User: The target is an HPr domain-containing protein from Bacillaceae: MKTYFMIQEKIKPAWIQEMVIKANEFEKCQIYLECNALRINAKSQLSMSLLNGMQGVCCVSAHGENSRTAVDALRSLGTKVLN
The starting binder is an antibody Fv: VH: EVQLVESGGGLVQPGGSLRLSCAASGFTSRLAAIHWVRQAPGKGLEWVASIRAEFDQTSYADSVKGRFTISADTSKNTAYLQMNSLRAEDTAVYYCARDGEDDDVVLEDYFAYWGQGTLVTVSS VL: DIQMTQSPSSLSASVGDRVTITCRASQSIFDDLAWYQQKPGKAPKLLIYSASTLQSGVPSRFSGSRSGTDFTLTISSLQPEDFATYYCQQHWNLPLTFGQGTKVEIK

Predicted structure:
Amino acid sequence: MKTYFMIQEKIKPAWIQEMVIKANEFEKCQIYLECNALRINAKSQLSMSLLNGMQGVCCVSAHGENSRTAVDALRSLGTKVLN
Amino acid sequence: EVQLVESGGGLVQPGGSLRLSCAASGFTSRLAAIHWVRQAPGKGLEWVASIRAEFDQTSYADSVKGRFTISADTSKNTAYLQMNSLRAEDTAVYYCARDGEDDDVVLEDYFAYWGQGTLVTVSS
Amino acid sequence: DIQMTQSPSSLSASVGDRVTITCRASQSIFDDLAWYQQKPGKAPKLLIYSASTLQSGVPSRFSGSRSGTDFTLTISSLQPEDFATYYCQQHWNLPLTFGQGTKVEIK
């Protein structure tokens, strides 16, 4: 499953940390985030750090158990302004 | 219900231009992409272009980049394909298509809804 | 780009036969594969998406399965109206790509 959302401000470390924590709540689901043609494992703090400073449209995708719930949760969290 | 209707096909000379329209009705999701898929006579299916109007996000197949422009008028629920510098290999039936998720959350790039197709013939 | 290799290119079968069509992706696409049926002069019709999810209104004799990058469309008991060409399509990554098609002929 996939969806798209807009990052209104540049991605910051706090946003990355919250997204990684949320993604890891979905144990039986593979989750990816794509921003600016860079697709990465949303459960990996190290990989997600590559998104620091990016802005614009992102795509979150999930495959496995509870994939719809995962996509919705990450989209909802990702659209919030977190600092 | 859900309908997609293409128009604007016809006969054109190489180097010419055409504009195709895809009128959509019965959809409730504004996040869905509209796609153009073509099929040359006796051949398989080829994805051409996509638009997500809410994000002003467009994508093109390499075979049409720089020649074709996809756009949308959300007030009319209509997508357009402007085809310039047409070549003989662009001869095909052009379909517009949309995913099957009538949903504000989930978007997928499979084609649940198809128009009837409009024929574009590029010939001297 | 993700290449979709579909086989066989054509087959002949009798009404009531079990028919199997395969599609192989050149790289991982997870479950992001769709199957379409197309009859002459008509637009394609979606049968299955996400590898195994049956589209609403499609008869239950159609099913899809995945093993790694190999995908299978199965028609459990072929009907006269199933004479058509079948295409697979990956919906994981751009450019969206289709298999070359399988023509099913009814004896």
Where do they meet?

Model: Mostly along the target's strands. Binder residues are marked HC or LC, for heavy or light chain, and numbered sequentially along each. CDR-H3 runs beside target M1 to Y4, with salt bridges from HC D109 to target K2 and from HC D103 to target R68 on a helix. In CDR-H2, HC R52 and F55 rest against target Y4. The light chain covers target Q30, Y32, R39, S61 and H63. All structures and effects on binding here are computer predictions, not measurements.

User: What does the candidate HC D109→E/LC F30→N do?

Model: It is predicted to be strongly deleterious. In the parent, meaning the best design so far, HC D109 pairs with target K2, while LC F30 in CDR-L1 lies against target Q30, Y32 and H63. The swaps lengthen the acid and replace a ring with a small amide. No reliable pose emerges, so the new contacts are unknown.

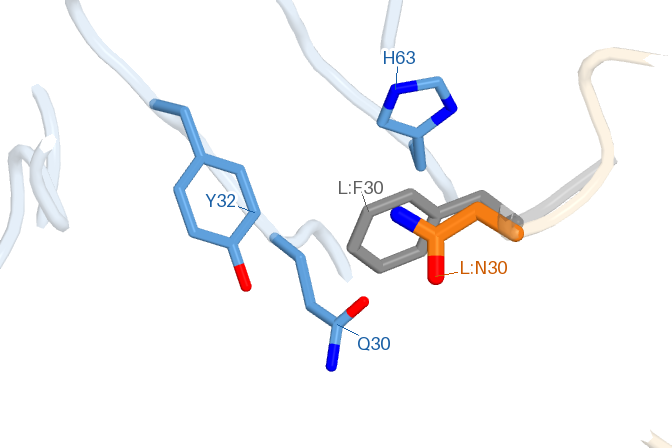
LC F30→N overlaid on the parent's pose near target Q30, Y32 and H63, with the old side chain gray, the new one orange and target residues blue. Dashes in these pictures mark polar contacts in a single prediction; the text counts only contacts that most of the models share.

User: And HC R52→W/LC F30→L?

Model: This pair is also predicted to be strongly deleterious. Tryptophan puts a rigid, uncharged ring system where HC R52 meets target Y4, and leucine keeps LC 30 hydrophobic but not aromatic. The binder cannot be placed with confidence, and neither swap can be singled out.

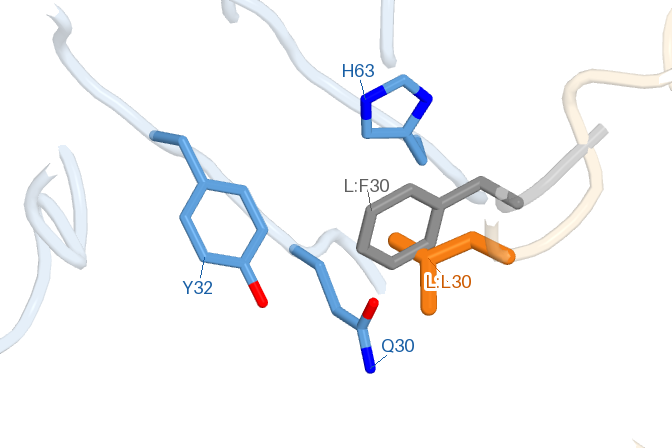
LC F30→L beside target Q30, Y32 and H63.

User: What about LC N93→Y alone?

Model: The swap is predicted to be neutral, so the parent stays. This CDR-L3 residue gives up a hydrogen bond to target R39, and the tyrosine instead touches and hydrogen-bonds to target E34, plausibly an even trade.

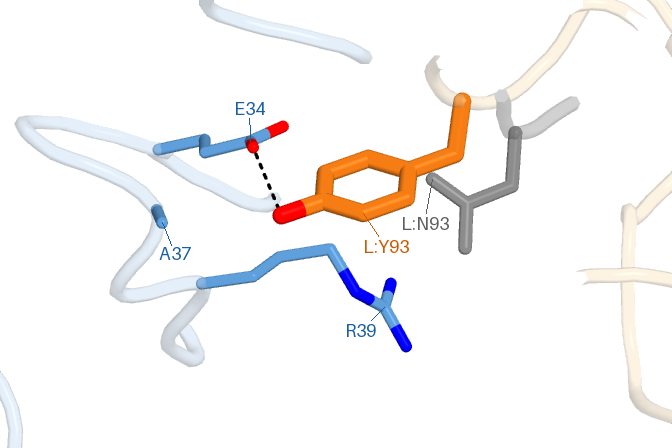
LC N93→Y with target E34, A37 and R39.

User: How does HC V105→E/LC F30→Y fare?

Model: The prediction is strongly deleterious, with no trustworthy pose. HC V105 in CDR-H3 makes a backbone hydrogen bond to target T3 and sits against target D72, which might repel a glutamate. The hydroxyl added at LC 30 could also contribute.

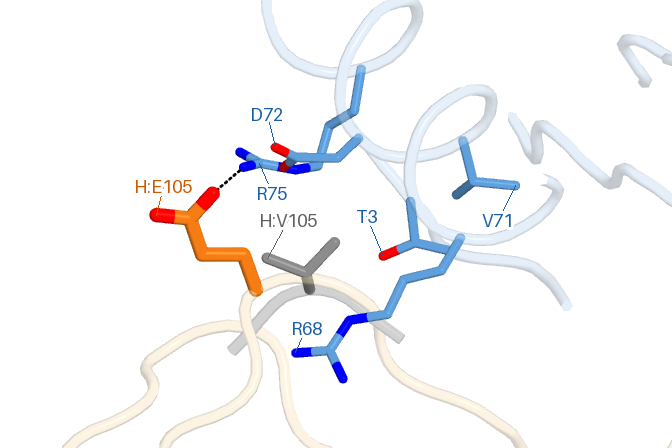
HC V105→E among target T3, R68, V71, D72 and R75.

User: And HC F55→L/HC V105→Y?

Model: Together they are predicted to be strongly deleterious. HC F55 spans target Y4, F5 and V57. Leucine may cover less of that patch, and tyrosine may crowd the space near target D72, but the modelled placement is too uncertain to tell.

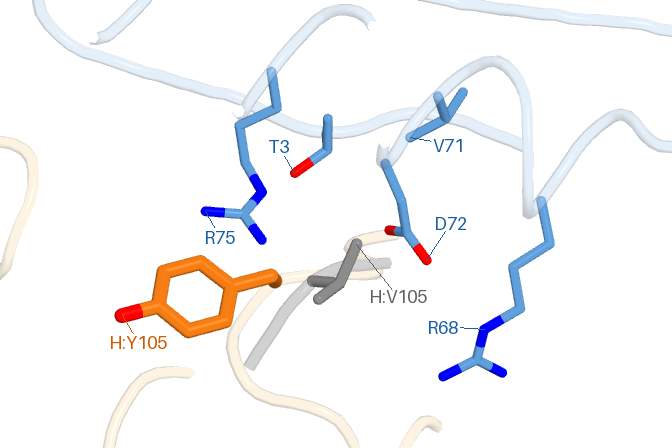
HC V105→Y among target T3, R68, V71, D72 and R75.

User: What happens with HC L107→S/LC N93→E?

Model: This candidate is predicted to be beneficial and becomes the parent. Serine in CDR-H3 retains leucine's backbone-to-backbone hydrogen bond with target K2 and its contact with target Y4, so neither seems to need a large side chain. LC E93 turns the hydrogen bond with target R39 into a salt bridge. Either swap could supply the gain.

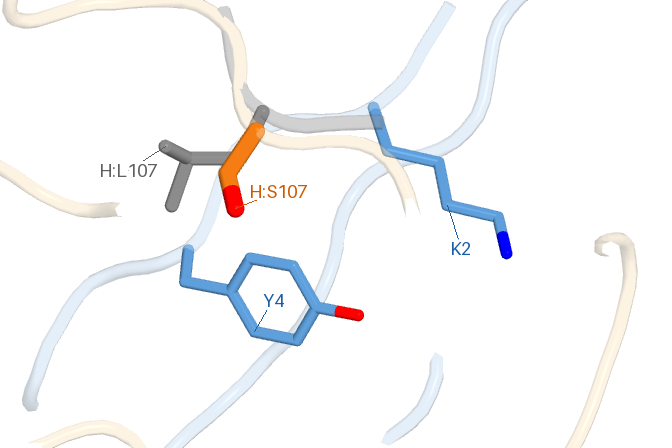
HC L107→S next to target K2 and Y4.

User: How about HC R52→S/HC E101→D?

Model: A deleterious effect is predicted. Serine still touches target Y4 but loses the hydrogen bond that arginine makes there in this parent. HC 101 in CDR-H3 goes from grazing target R68 to grazing target M1. Elsewhere, HC E54 gains a salt bridge to target R75, but CDR-H3 loses contacts with target K2, Y4 and D72, which may outweigh it.

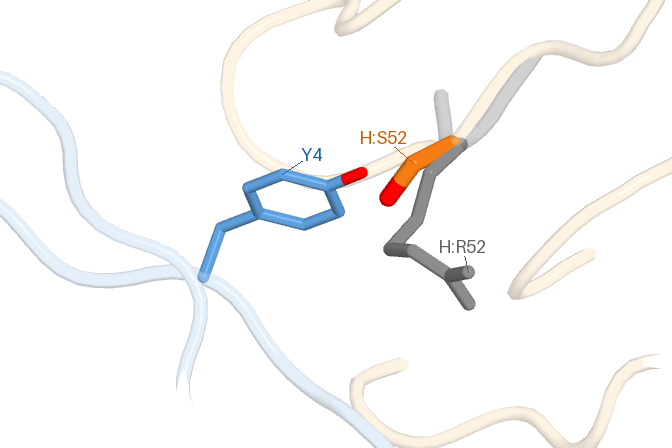
HC R52→S at target Y4, with the parent overlaid on the candidate's pose.

User: What does HC E108→D/LC F30→V give?

Model: It is predicted to be beneficial, and both swaps carry forward. The shorter CDR-H3 acid exchanges a hydrogen bond to the backbone of target K2 for a salt bridge with that lysine. Valine keeps the contacts with target Y32 and H63, so a ring appears dispensable. LC D31 gains a hydrogen bond to target H63, although LC E93 loses its salt bridge. The credit cannot be divided between the swaps.

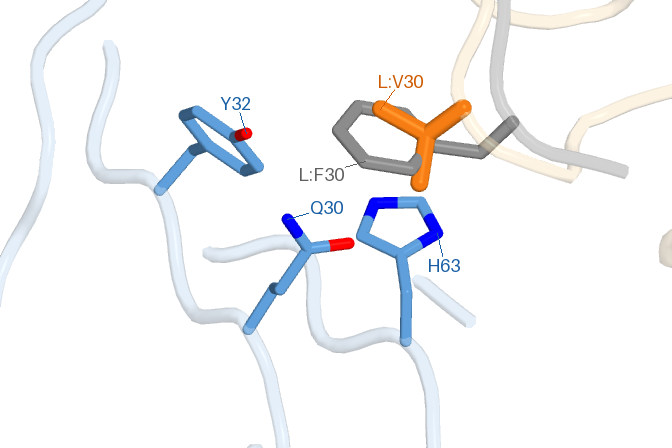
LC F30→V beside target Q30, Y32 and H63.

User: And HC R52→K by itself?

Model: That swap is predicted to be strongly deleterious. Both residues lie against target Y4, so the contacts do not explain it. Positive charge alone seems insufficient; arginine's flat guanidinium group may suit the tyrosine ring better.

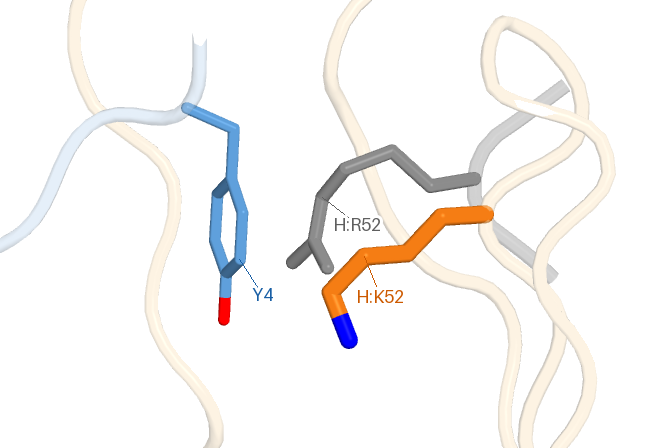
HC R52→K at target Y4.

User: What about HC S107→L/LC E93→Y?

Model: This one is predicted to be deleterious. Leucine makes the same contacts with target K2 and Y4, and tyrosine rests on target R39, which the glutamate only brushes, so no obvious loss appears. The earlier neutral result for LC Y93 hints that serine is preferable at HC 107, though that comes from a different parent.

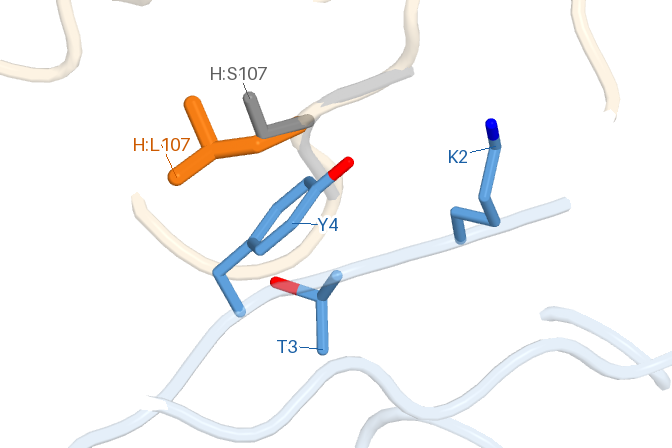
HC S107→L with target K2, T3 and Y4.

User: How does HC Q57→Y do?

Model: It is predicted to be beneficial and joins the parent. Glutamine at this CDR-H2 position touches only target V57, whereas tyrosine reaches target Y4 too, probably covering that hydrophobic patch more fully. Meanwhile HC S107 gains a backbone hydrogen bond to target T3, and HC D109 settles against target K2 as HC D108 loses its salt bridge.

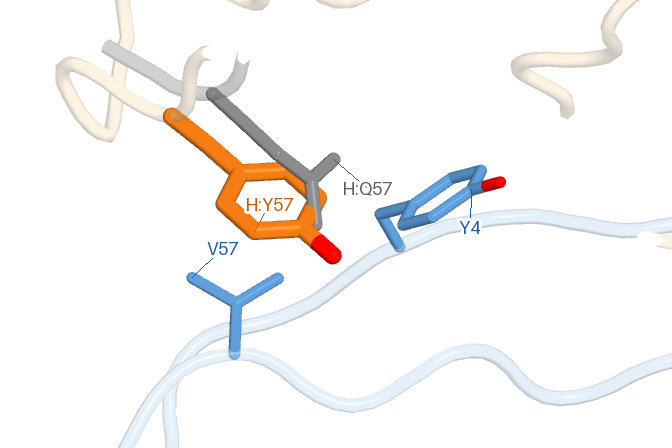
HC Q57→Y beside target Y4 and V57.

User: And HC V105→F/LC W92→E?

Model: The pair is predicted to be strongly deleterious. Phenylalanine keeps the backbone bond to target T3 but leans on target R75 instead of D72. In CDR-L3, glutamate gains a salt bridge to target R39 and a hydrogen bond to target H63, yet gives up tryptophan's packing against target Y32 and H63. Polar links may be a poor substitute for that broad ring, though neither swap is isolated.

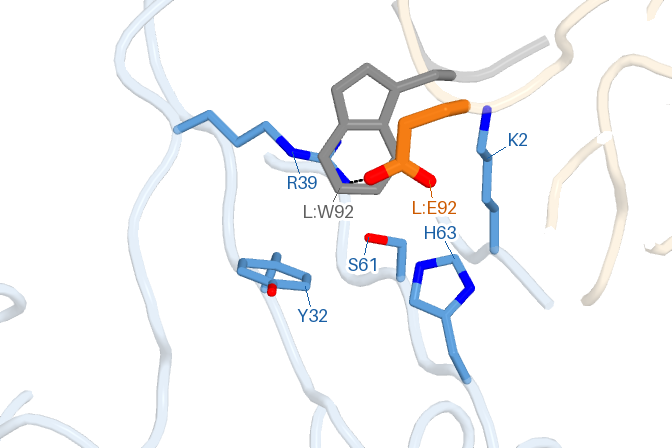
LC W92→E among target K2, Y32, R39, S61 and H63.

User: What comes of HC F55→L/HC D108→L?

Model: A strongly deleterious result is predicted. HC L55 holds target Y4 and F5 but no longer reaches target M6 and V57. HC L108 touches target M1 as well as K2, but removes a negative charge beside the lysine. Both changes could be costly.

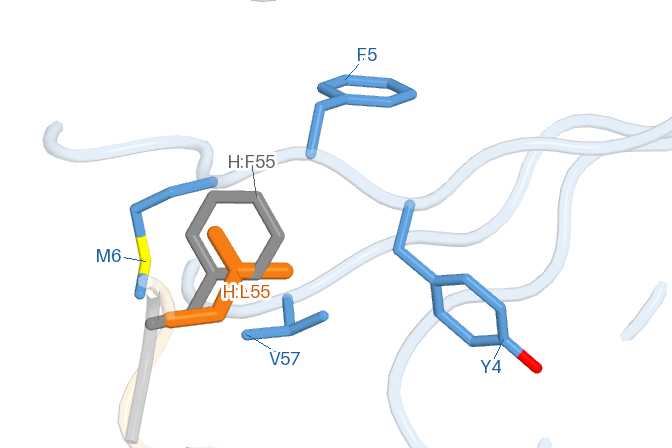
HC F55→L with target Y4, F5, M6 and V57.

User: And HC D108→V alone?

Model: It too is predicted to be strongly deleterious. Aspartate lies against target K2, while valine merely skims target M1. This suggests that a short acid near the lysine matters even without a steady salt bridge.

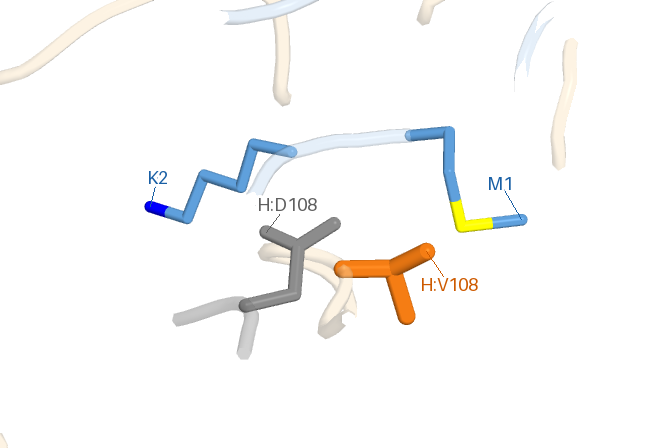
HC D108→V near target M1 and K2.

User: What about HC D109→E/LC D31→H?

Model: These swaps are predicted to be strongly deleterious. In the parent, HC D109 pairs with target K2 and hydrogen-bonds to target Y4, while LC D31 in CDR-L1 bonds to target H63. The candidate sits differently, with HC E109 on target L46 and LC H31 on target E27. The original arrangement may depend on one or both aspartates.

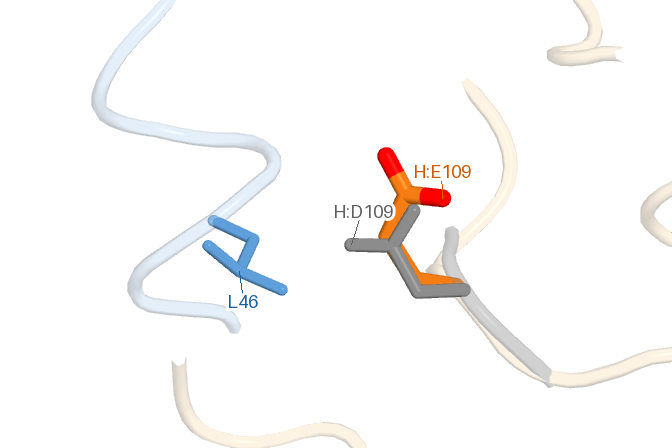
HC D109→E near target L46, with the parent overlaid on the candidate's pose.

User: How does LC D31→Y/LC D32→S turn out?

Model: Strongly deleterious, by prediction. Two CDR-L1 acids disappear and the pose changes. LC 31 leaves target H63 for target N24 and E27, and LC 32 shifts from glancing contact with target M1 and H63 to the edge of target K43. Lost charge or added bulk could be responsible.

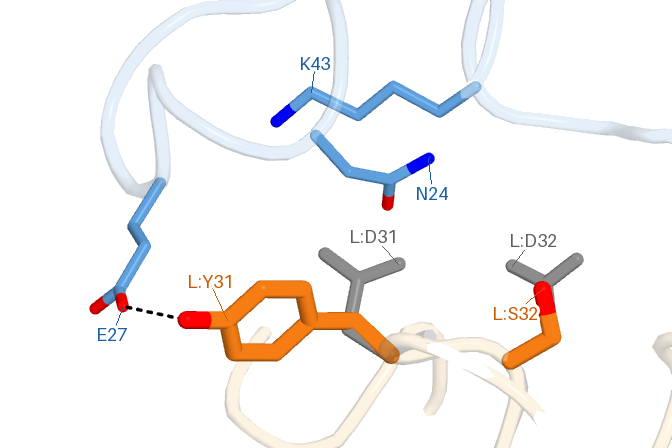
LC D31→Y/LC D32→S near target N24, E27 and K43, with the parent overlaid on the candidate's pose.

User: And HC L31→F/LC D32→S?

Model: This candidate is predicted to be strongly deleterious as well. HC L31 in CDR-H1 hardly reaches target T3, but phenylalanine lands on target L38 in an altered pose, with LC S32 again near target K43. Both candidates carrying LC D32→S move, which casts suspicion on it without isolating it.

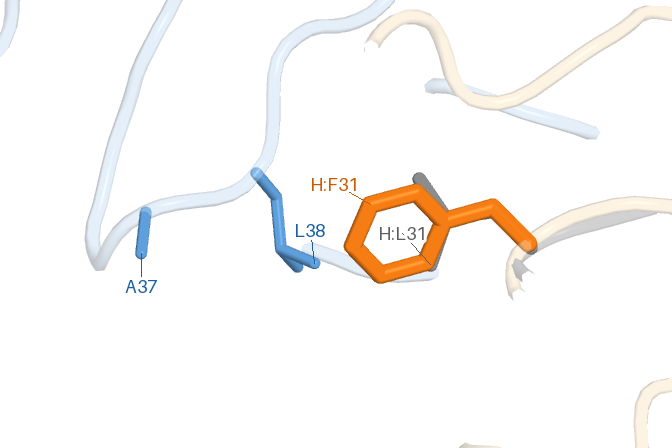
HC L31→F near target A37 and L38, with the parent overlaid on the candidate's pose.

User: What does HC D104→K/HC D109→Y do?

Model: It is predicted to be strongly deleterious. HC D104 in CDR-H3 just brushes target R75, and lysine finds no stable partner. HC Y109 keeps a hydrogen bond to target Y4 but cannot form the salt bridge with target K2. HC D108 and LC D32 pair with that lysine instead, yet the less acidic loop may suit the nearby basic residues poorly.

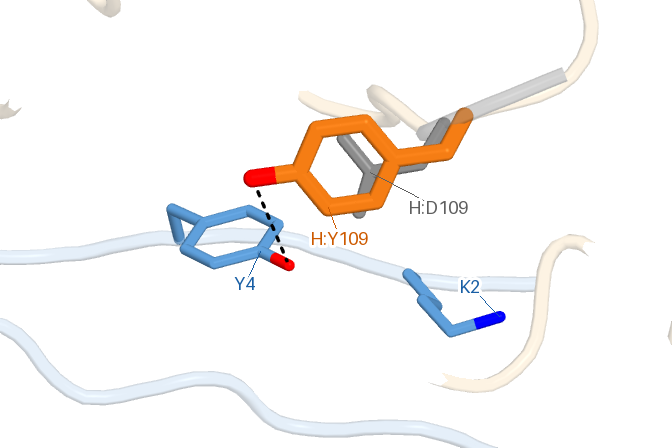
HC D109→Y beside target K2 and Y4.

User: Which design is best overall?

Model: The one carrying HC Q57→Y/HC L107→S/HC E108→D/LC F30→V/LC N93→E. Together these swaps are predicted to be strongly beneficial relative to the start, and the interface is modelled with confidence.

Its sequence is: VH: EVQLVESGGGLVQPGGSLRLSCAASGFTSRLAAIHWVRQAPGKGLEWVASIRAEFDYTSYADSVKGRFTISADTSKNTAYLQMNSLRAEDTAVYYCARDGEDDDVVSDDYFAYWGQGTLVTVSS VL: DIQMTQSPSSLSASVGDRVTITCRASQSIVDDLAWYQQKPGKAPKLLIYSASTLQSGVPSRFSGSRSGTDFTLTISSLQPEDFATYYCQQHWELPLTFGQGTKVEIK

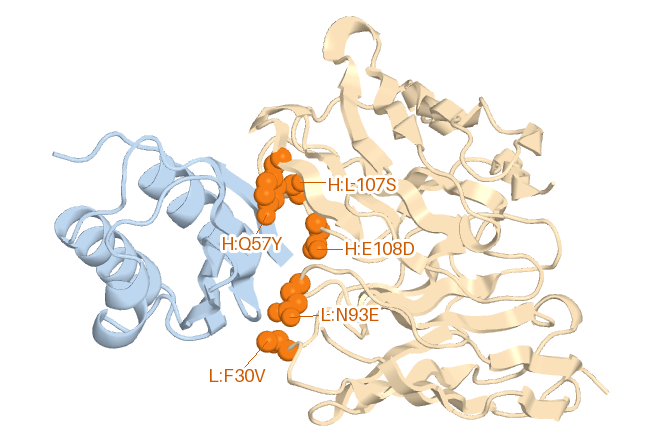
The whole final complex, with the target pale blue, the binder pale orange and side chains that differ from the start as orange spheres.

User: What does this target want from a binder?

Model: The predictions favor an acidic CDR-H3 along the target's first strand. HC D108 and D109 sit at target K2, HC E101 and D103 pair with target R68, and compact HC V105 and S107 provide backbone hydrogen bonds. Around target Y4 and V57, they favor flat side chains: arginine at HC 52, tyrosine at HC 57 and probably phenylalanine at HC 55. Around target Y32 and H63, the preferred set is LC V30, D31 and W92, though that evidence comes from paired swaps. LC 93 appears more tolerant.

The clearest things to avoid are lysine at HC 52 and valine at HC 108. Paired swaps also argue against bulky or acidic residues at HC 105, replacing HC D109 or LC W92, and removing the CDR-L1 acids. Even when a swap preserves charge, its length and shape can matter greatly to predicted binding.